Side-chain replacements in a nanobody against a DUF3846 domain-containing protein

The target is a DUF3846 domain-containing protein from Eubacteriales.

Target sequence: MMKNENTIKVLKIEPGKMPYEKEMVNDLEGIQAEVEGMFECVYLDNNCIAVVNEEGKLNGMELNRRIGNDIIAGPFFICGDSDDGEFISLTDEQMEVFASEFKDAPVFSGDEPEAQPRMIVTSFNY

Starting nanobody, numbered sequentially along the chain: QVQLVESGGGLVQAEGSLRLSCLVSGDNVKLKIVGWYRQAPGKQREFVARIVGNSMIDYADSVRGRFTISKDNSKKTLYLQMGSLQPEDTAVYYCRLQDRYNYWGQGTQVTVSS

Co-folded model of the target and the binder:
Amino acid sequence: MMKNENTIKVLKIEPGKMPYEKEMVNDLEGIQAEVEGMFECVYLDNNCIAVVNEEGKLNGMELNRRIGNDIIAGPFFICGDSDDGEFISLTDEQMEVFASEFKDAPVFSGDEPEAQPRMIVTSFNY
Amino acid sequence: QVQLVESGGGLVQAEGSLRLSCLVSGDNVKLKIVGWYRQAPGKQREFVARIVGNSMIDYADSVRGRFTISKDNSKKTLYLQMGSLQPEDTAVYYCRLQDRYNYWGQGTQVTVSS
Repeated sequence: MMKNENTIKVLKIEPGKMPYEKEMVNDLEGIQAEVEGMFECVYLDNNCIAVVNEEGKLNGMELNRRIGNDIIAGPFFICGDSDDGEFISLTDEQMEVFASEFKDAPVFSGDEPEAQPRMIVTSFNY
Repeated sequence: QVQLVESGGGLVQAEGSLRLSCLVSGDNVKLKIVGWYRQAPGKQREFVARIVGNSMIDYADSVRGRFTISKDNSKKTLYLQMGSLQPEDTAVYYCRLQDRYNYWGQGTQVTVSS
């Protein structure tokens, strides 16, 4: 299905599932729908970002994948990161790289240190 | 290493205006998801406004129409123009770069007298 210019091609990654290509609406409502809430970005190699739920672990979402030294909870997507800060489509090469990297959905015990919510909330309550 | 430094807070009369600035420093930093939050005495920190990318702007309902968020990518600076200020807007205002580590500034006090 052909989309208008307000869509981008991304790699969608859901807990327990293989990654898949998806066209998504590139606006606030579209992004919040894909990650099921307010979101933050995680910078990746190759001028890409992961857009993730910023409170996924606090909200009890299912643990999904590791990125760097963190475990991401809830659905997320990977898109391109333009030099001027726009969210843009992945190229075919970028899509292939990250589909391969996140192909396997790991099993988490829930006891991993990285599975716990970040301490930012407690810092602000001191 | 990323640092955020707010400025422009102060004491202002009700119906007045203030302009807050947040300078973001650090290597290779992009202002992709940047915003303002505030915390009034005895309350939890709450969302005020943010810019996602260059054109996606979101406001809390309590400030929509009165506050305007903007940024200058080349100066790495985020702004909040606050108009029609009311005593209920009194809070410490924080800028935030929404990254995997949730960088925050130190906050700047805004006090609106009646």

All structures and binding changes described here are computed predictions, not measurements.

The first design combines V52L and N54A in the nanobody's CDR2 loop with R96N in CDR3. Val52 rests against the target's Leu28, Phe39 and Phe87, Asn54 hydrogen-bonds to its Asp84 backbone and Glu86, and Arg96 forms a salt bridge with its Glu54. The design is predicted to match the starting nanobody, which stays the best design so far. The binder shifts, Leu52 keeps only the phenylalanines, and the polar links are lost, suggesting that they are dispensable at this stage.

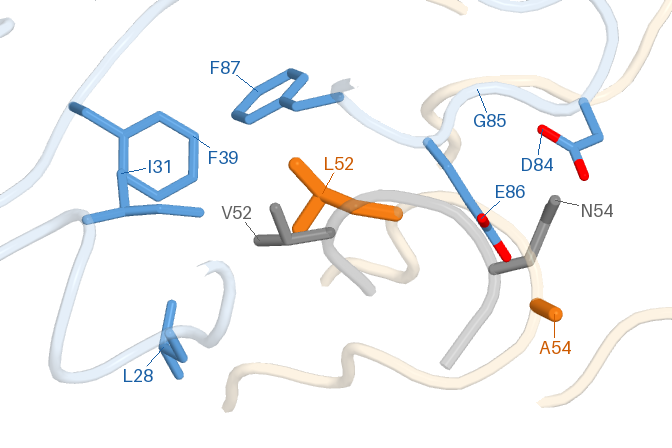
V52L and N54A near target Phe39, Asp84, Glu86 and Phe87, with old side chains gray, new ones orange and target residues blue. Here and below, any dashes link polar atoms that lie close in one sampled model; a bond that most other predictions lack is treated as absent in the text.

Next, V52L is tried alone, enlarging the valine that touches target Leu28, Phe39 and Phe87. The modelled interaction becomes neither stronger nor weaker, and the replacement is not kept. Leucine again loses Leu28, while the binder moves so that its Lys32 meets target Asp83 and its Gln44 meets target Met119. Either hydrophobic side chain seems to suit the aromatic patch.

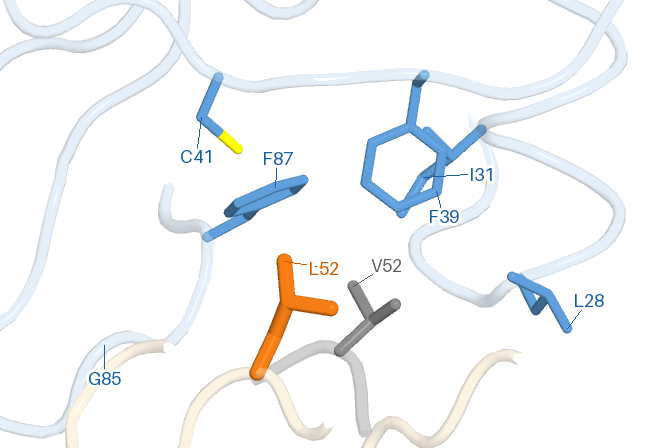
V52L beside target Leu28, Phe39 and Phe87.

N54F, D58F and Y101F introduce phenylalanines into CDR2 and CDR3. Asn54 bonds to target Asp84 and Glu86, Asp58 lies against target Leu28, and Tyr101 has no stable partner. The predicted affinity trails that of the best design so far, so the set is dropped. No reliable binding mode emerges. A bulky ring may fit poorly beside the acidic residues, but no single replacement can be blamed.

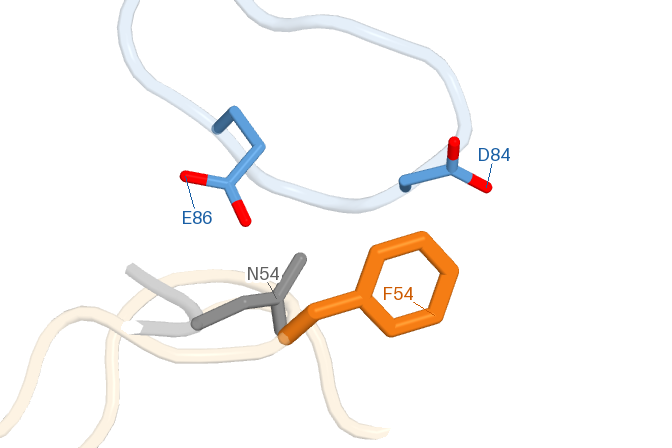
N54F beside target Asp84 and Glu86.

D58E lengthens the CDR2 aspartate that leans on Leu28, in a target helix. Predicted affinity is retained without improving, and Asp58 stays. The glutamate keeps Leu28 and reaches a hydrogen bond with target Gln32, but the binder's Arg50 loses target Phe39 as its Arg100 picks up target Tyr43. These changes may cancel out.

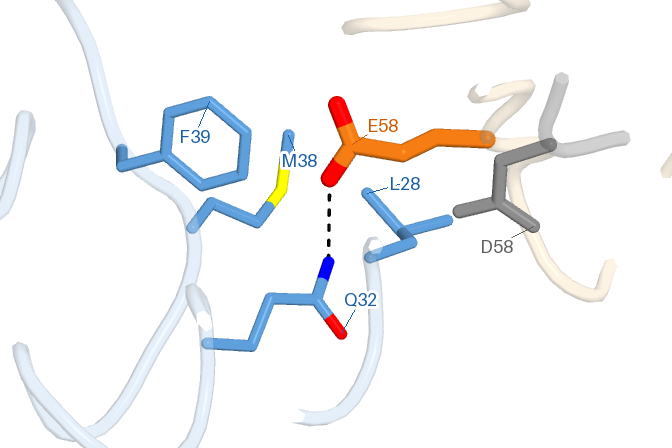
D58E near target Leu28, Gln32 and Phe39.

G53L adds a side chain to a CDR2 glycine that only grazes target Gly85. The prediction is parity with the best design so far, which is unchanged. Leucine settles against target Gly85, Glu86 and Phe87, but the binder shifts, parting its Val52 from target Phe87 and its Met56 from target Asn26. The new packing seems to come at the neighbors' expense.

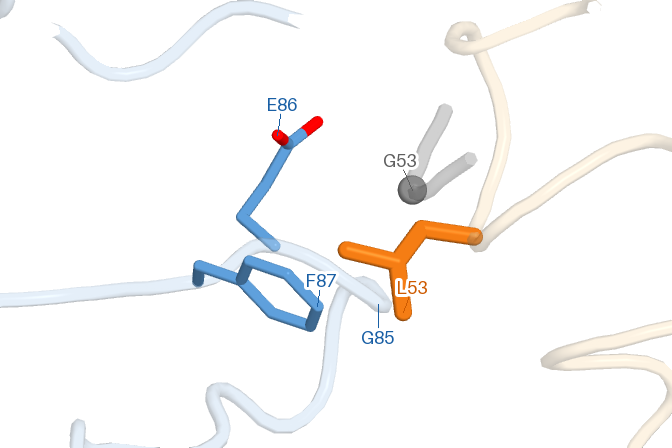
G53L beside target Gly85, Glu86 and Phe87.

D99G removes the side chain of a CDR3 aspartate that rests on Tyr43, in a target strand. It is predicted to outperform the starting nanobody and becomes the best design so far. Glycine only brushes target Cys41 and Tyr43, so new contacts do not explain the gain. It may let the loop bend more easily, or relieve the cost of holding a charge against an aromatic ring.

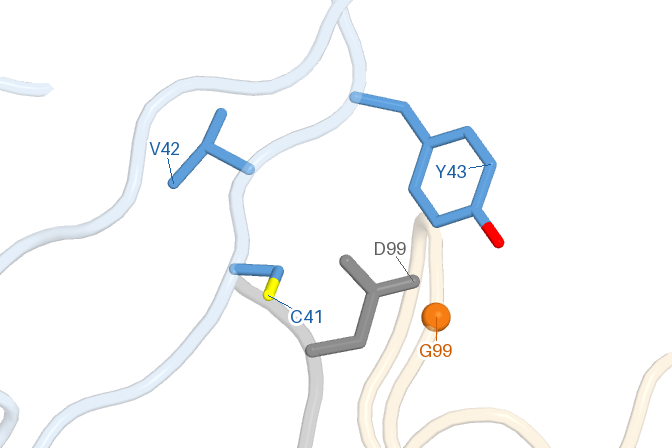
D99G beside target Cys41, Val42 and Tyr43.

On that background come M56I in CDR2 and Q98D and R100P in CDR3. Met56 touches target Asn26, Asp27 and Ile31. Gln98 now makes only glancing contact with target Phe39 through Cys41 and Glu54, as does Arg100 with target Tyr43. The set strengthens the predicted interaction and is carried forward whole. In a shifted pose, Ile56 holds Ile31, Asp98 skims Tyr43, and Pro100 lies against that tyrosine. The binder's Ile33 also reaches Tyr43, and its Lys32 meets target Asp83. Isoleucine and proline are less flexible than the residues they replace, which may help, though the credit cannot be divided.

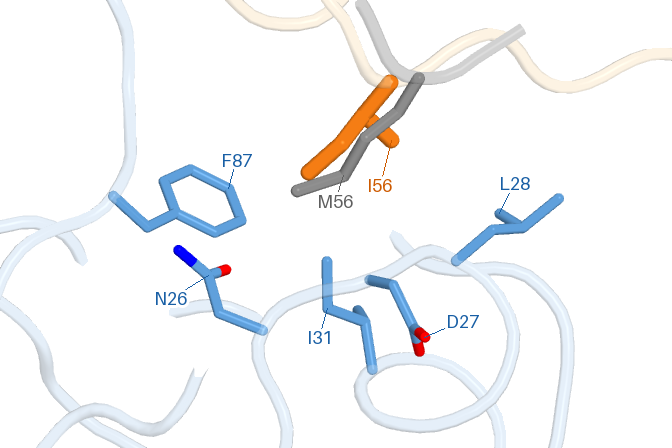
M56I near target Asn26, Asp27, Leu28 and Ile31.

K30R, K32R and V34I are conservative replacements in CDR1. Lys30 grazes target Asp83, and Val34 makes no lasting contact. Lys32 forms a salt bridge with target Asp81, bonds to the Ser82 backbone and lies along Asp83 through Gly85. The expected affinity falls far below that of the best design so far, and the set is discarded. The complex cannot be modelled with confidence. Arginine's broad tip may not fit where lysine's amine does, although the other replacements could contribute.

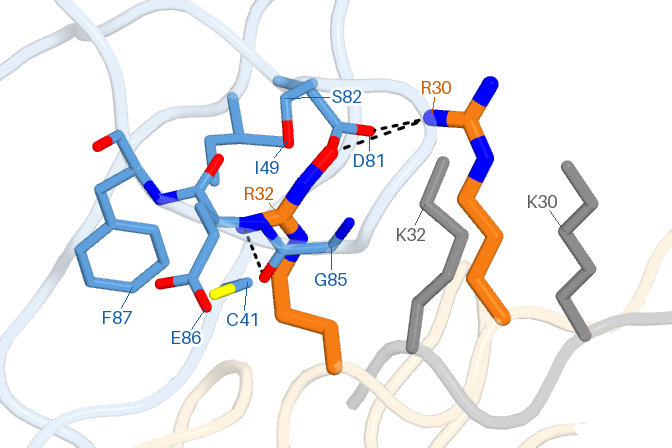
K32R and K30R near target Asp81, Ser82 and Gly85.

I33A trims a CDR1 isoleucine that sits on target Cys41 and Tyr43. Predicted affinity improves greatly, making this the best design so far. Alanine keeps both contacts. The binder's Lys32 now reaches Tyr43 while Pro100 leaves it, and the framework residue Tyr37 gains packing and a hydrogen bond with target Glu54. The larger side chain probably held the surfaces apart, and a methyl group lets them settle together.

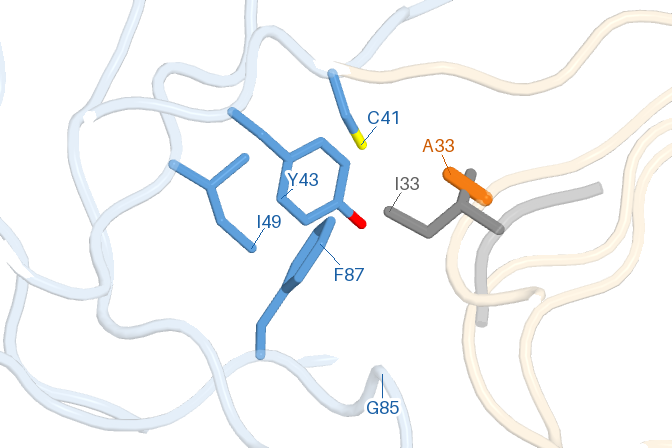
I33A near target Cys41, Tyr43 and Phe87.

K32Q neutralizes the CDR1 lysine, which pairs with target Asp81, bonds to the Ser82 backbone and touches Tyr43, Asp83 and Gly85. The result is a predicted affinity loss, so lysine stays. Glutamine keeps only Tyr43 and Gly85. The binder's Lys30 and Asn54 find hydrogen bonds to the target's Asp83 backbone and Glu86, respectively, but these apparently cannot replace a well-placed positive charge on this acidic patch.

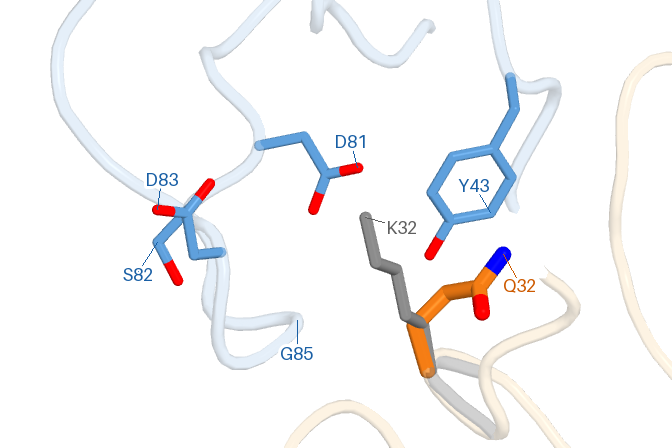
K32Q near target Tyr43, Asp81, Ser82 and Asp83.

R50L and I56L in CDR2 are combined with Y101R in CDR3. Arg50 lies on target Phe39, bonds to its backbone and forms a salt bridge with target Glu54. Ile56 now nestles among target Leu28, Ile31 and Phe39, while Tyr101 has no regular contact. The design is predicted to underperform the best design so far by a wide margin and is set aside. Its placement on the target is uncertain. Leucine cannot make Arg50's polar bonds, a plausible cause, though the altered shape at position 56 may also matter.

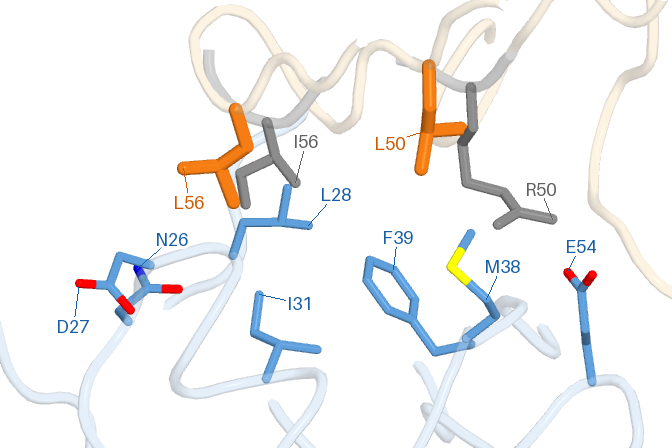
I56L and R50L near target Leu28, Ile31, Phe39 and Glu54.

G53R is paired with I56M and D98Q, which restore starting residues. Gly53 skims target Asp84 through Glu86, and Ile56 touches target Leu28, Ile31 and Phe39. Asp98 now bonds to the target's Cys41 backbone and rests on Cys41 and Tyr43. The modelled interaction becomes much weaker, and the set is not adopted. There is no dependable structure to inspect. Arginine may crowd position 53 despite the nearby acids, or the refitted interface may depend on Ile56 and Asp98.

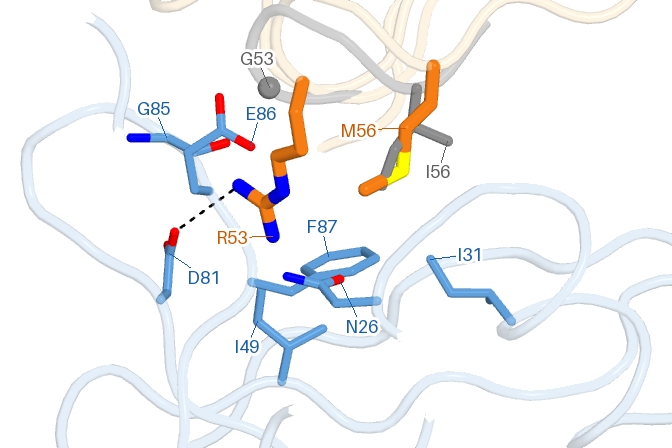
I56M and G53R near target Ile31, Gly85, Glu86 and Phe87.

Another design joins R50K and D58T in CDR2 with Y103D in CDR3. Arg50 engages target Phe39 and Glu54, Asp58 touches target Leu28 and now hydrogen-bonds to Gln32, and Tyr103 has no steady partner. Its predicted affinity lags far behind that of the best design so far, which stands. Lys50 keeps the backbone bond and salt bridge but no longer lies on Phe39, and Thr58 loses Gln32. The binder's Ala33, Gln44 and Ile56 also lose target Tyr43, Met119 and Ile31, respectively. The fit appears to loosen widely, with no cause isolated.

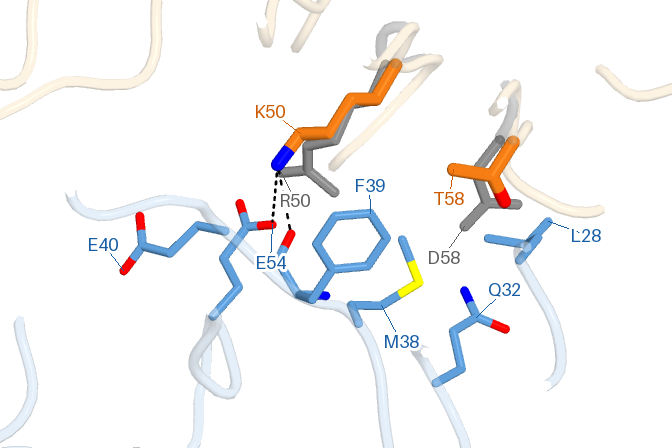
R50K and D58T near target Leu28, Gln32, Phe39 and Glu54.

I56A shortens the CDR2 isoleucine set among target Leu28, Ile31 and Phe39. Predicted affinity is sharply diminished, so isoleucine remains. No trustworthy pose is found. Alanine is probably too small to cover this hydrophobic patch between helix and strand. The same replacement that helps at position 33 thus hurts at position 56.

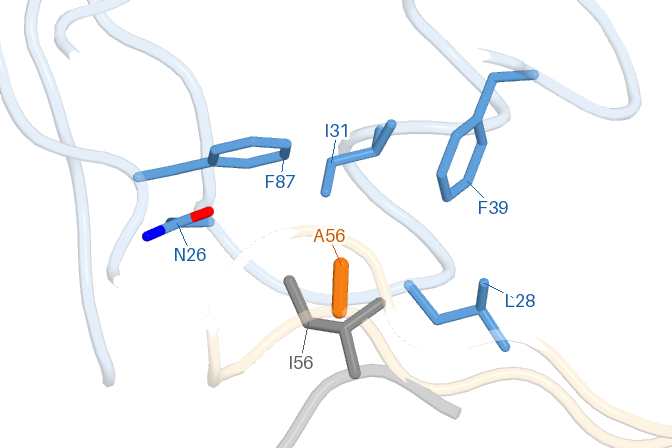
I56A near target Leu28, Ile31 and Phe39.

N54T and D58S in CDR2 accompany Y103Q in CDR3. Asn54 bonds through its backbone to target Glu86, Asp58 contacts target Leu28 and Gln32, and Tyr103 lacks a stable contact. A large affinity loss is predicted, and none of them is kept. Thr54 adds a hydrogen bond to Glu86, but Ser58 loses Gln32. In CDR3, Gly99 loses its backbone bond with target Tyr43, and Asn102 its bond with target Glu40. Tyr103 may support that loop without touching the target, though it is never replaced alone.

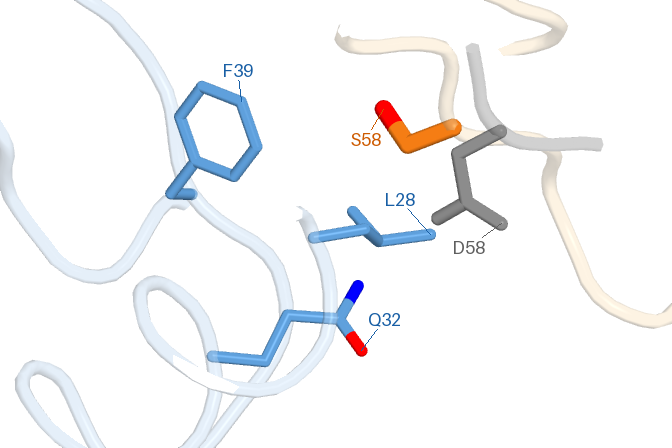
D58S near target Leu28, Gln32 and Phe39.

N54G, I56T and D58G shrink side chains along CDR2. Asn54's backbone bonds to target Glu86, Ile56 covers target Leu28, Ile31 and Phe39, and Asp58 meets target Leu28 and Gln32. The design is predicted to underperform the best design so far and is dropped. Gly54 preserves the backbone bond, but Thr56 retains only Leu28, which Gly58 scarcely reaches. Reduced hydrophobic cover is a likely cause, consistent with I56A, and the lost bond to Gln32 may add to it.

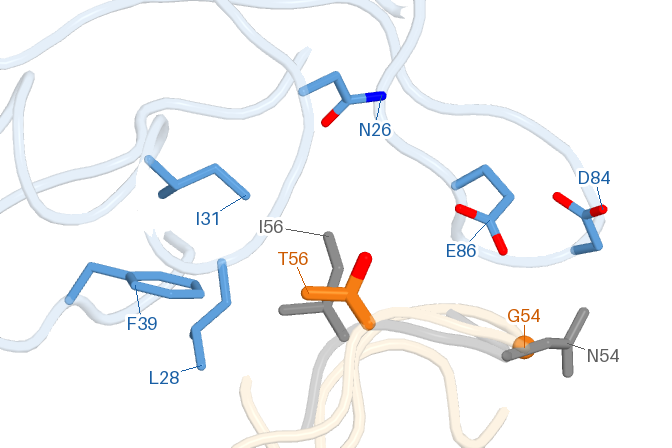
I56T and N54G near target Leu28, Ile31, Phe39 and Glu86.

R50W puts an aromatic ring in place of the CDR2 arginine that lies on target Phe39, bonds to its backbone and pairs with target Glu54. It makes the predicted interaction much weaker, and arginine stays. Tryptophan rests on target Phe39 and Glu40 but makes neither polar bond, and the binder's Ile56 loses target Ile31. Packing alone seems insufficient here, where arginine supplies charge and hydrogen bonding as well.

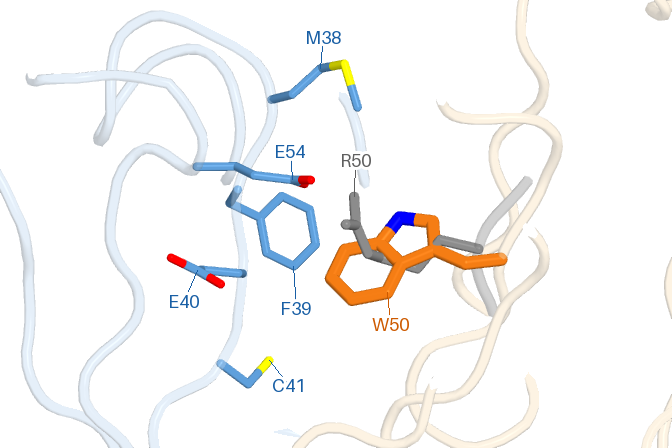
R50W near target Phe39, Glu40 and Glu54.

V52R in CDR2 is combined with R96K and D98M in CDR3. Val52 touches target Phe39 and Phe87, Arg96 forms salt bridges with target Glu40 and Glu54, and Asp98 bonds to the target's Cys41 backbone beside Tyr43. The expected affinity is far lower than that of the best design so far, and the set is discarded. The binder has no well-defined position. A charge may be unwelcome on a patch that accepts valine and leucine, and methionine cannot reproduce aspartate's hydrogen bonding, but these effects are not separated.

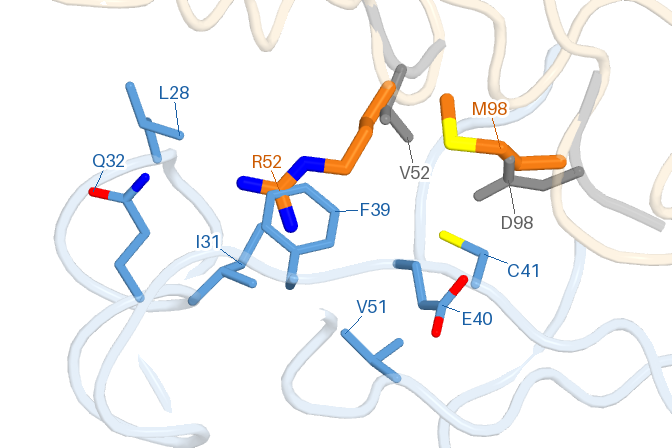
V52R and D98M, laid onto the earlier design's pose, near target Leu28, Phe39, Glu40 and Cys41.

The best design overall carries I33A, M56I, Q98D, D99G and R100P. It has a confidently modelled interface and is predicted to bind far better than the starting nanobody.

Final sequence: QVQLVESGGGLVQAEGSLRLSCLVSGDNVKLKAVGWYRQAPGKQREFVARIVGNSIIDYADSVRGRFTISKDNSKKTLYLQMGSLQPEDTAVYYCRLDGPYNYWGQGTQVTVSS

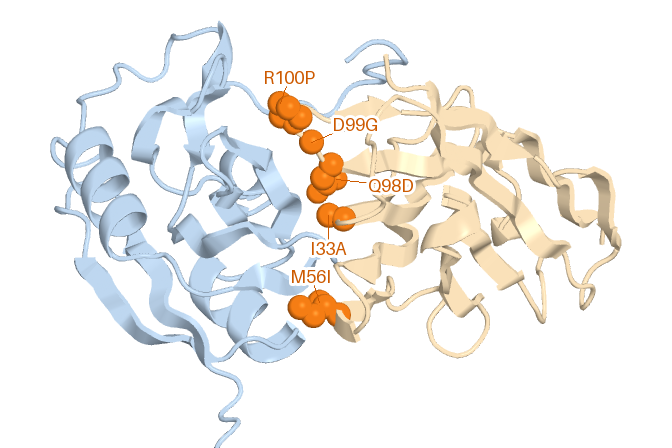
The whole final complex, with the target pale blue, the binder pale orange and side chains that differ from the start as orange spheres.

The predictions favor a close approach to the target strand running from Phe39 to Tyr43. Small binder residues suit it: alanine at position 33, against target Cys41 and Tyr43, and glycine at 99, whose backbone bonds to that of Tyr43 in the final model. Asp98 bonds to the same strand, although it and Pro100 are supported only as part of a set.

On the target's hydrophobic patch, the predictions favor isoleucine at binder position 56, covering Leu28, Ile31 and Phe39, and a modest nonpolar residue such as valine at 52, against Phe39 and Phe87. The target's acids call for precisely placed positive charges: the binder's Lys32 at Asp81 and its Arg50 at Glu54. The binder's Arg96, Tyr37 and Asn102 add polar bonds around target Glu40 and Glu54, and its Asp58 bonds to target Gln32, but their individual worth is less certain.

The clearest things to avoid, by these predictions, are bulk at binder positions 33 and 99, a very small side chain at 56, and loss of the charge at 32 or 50. An added contact is worth little if it displaces the ones around it.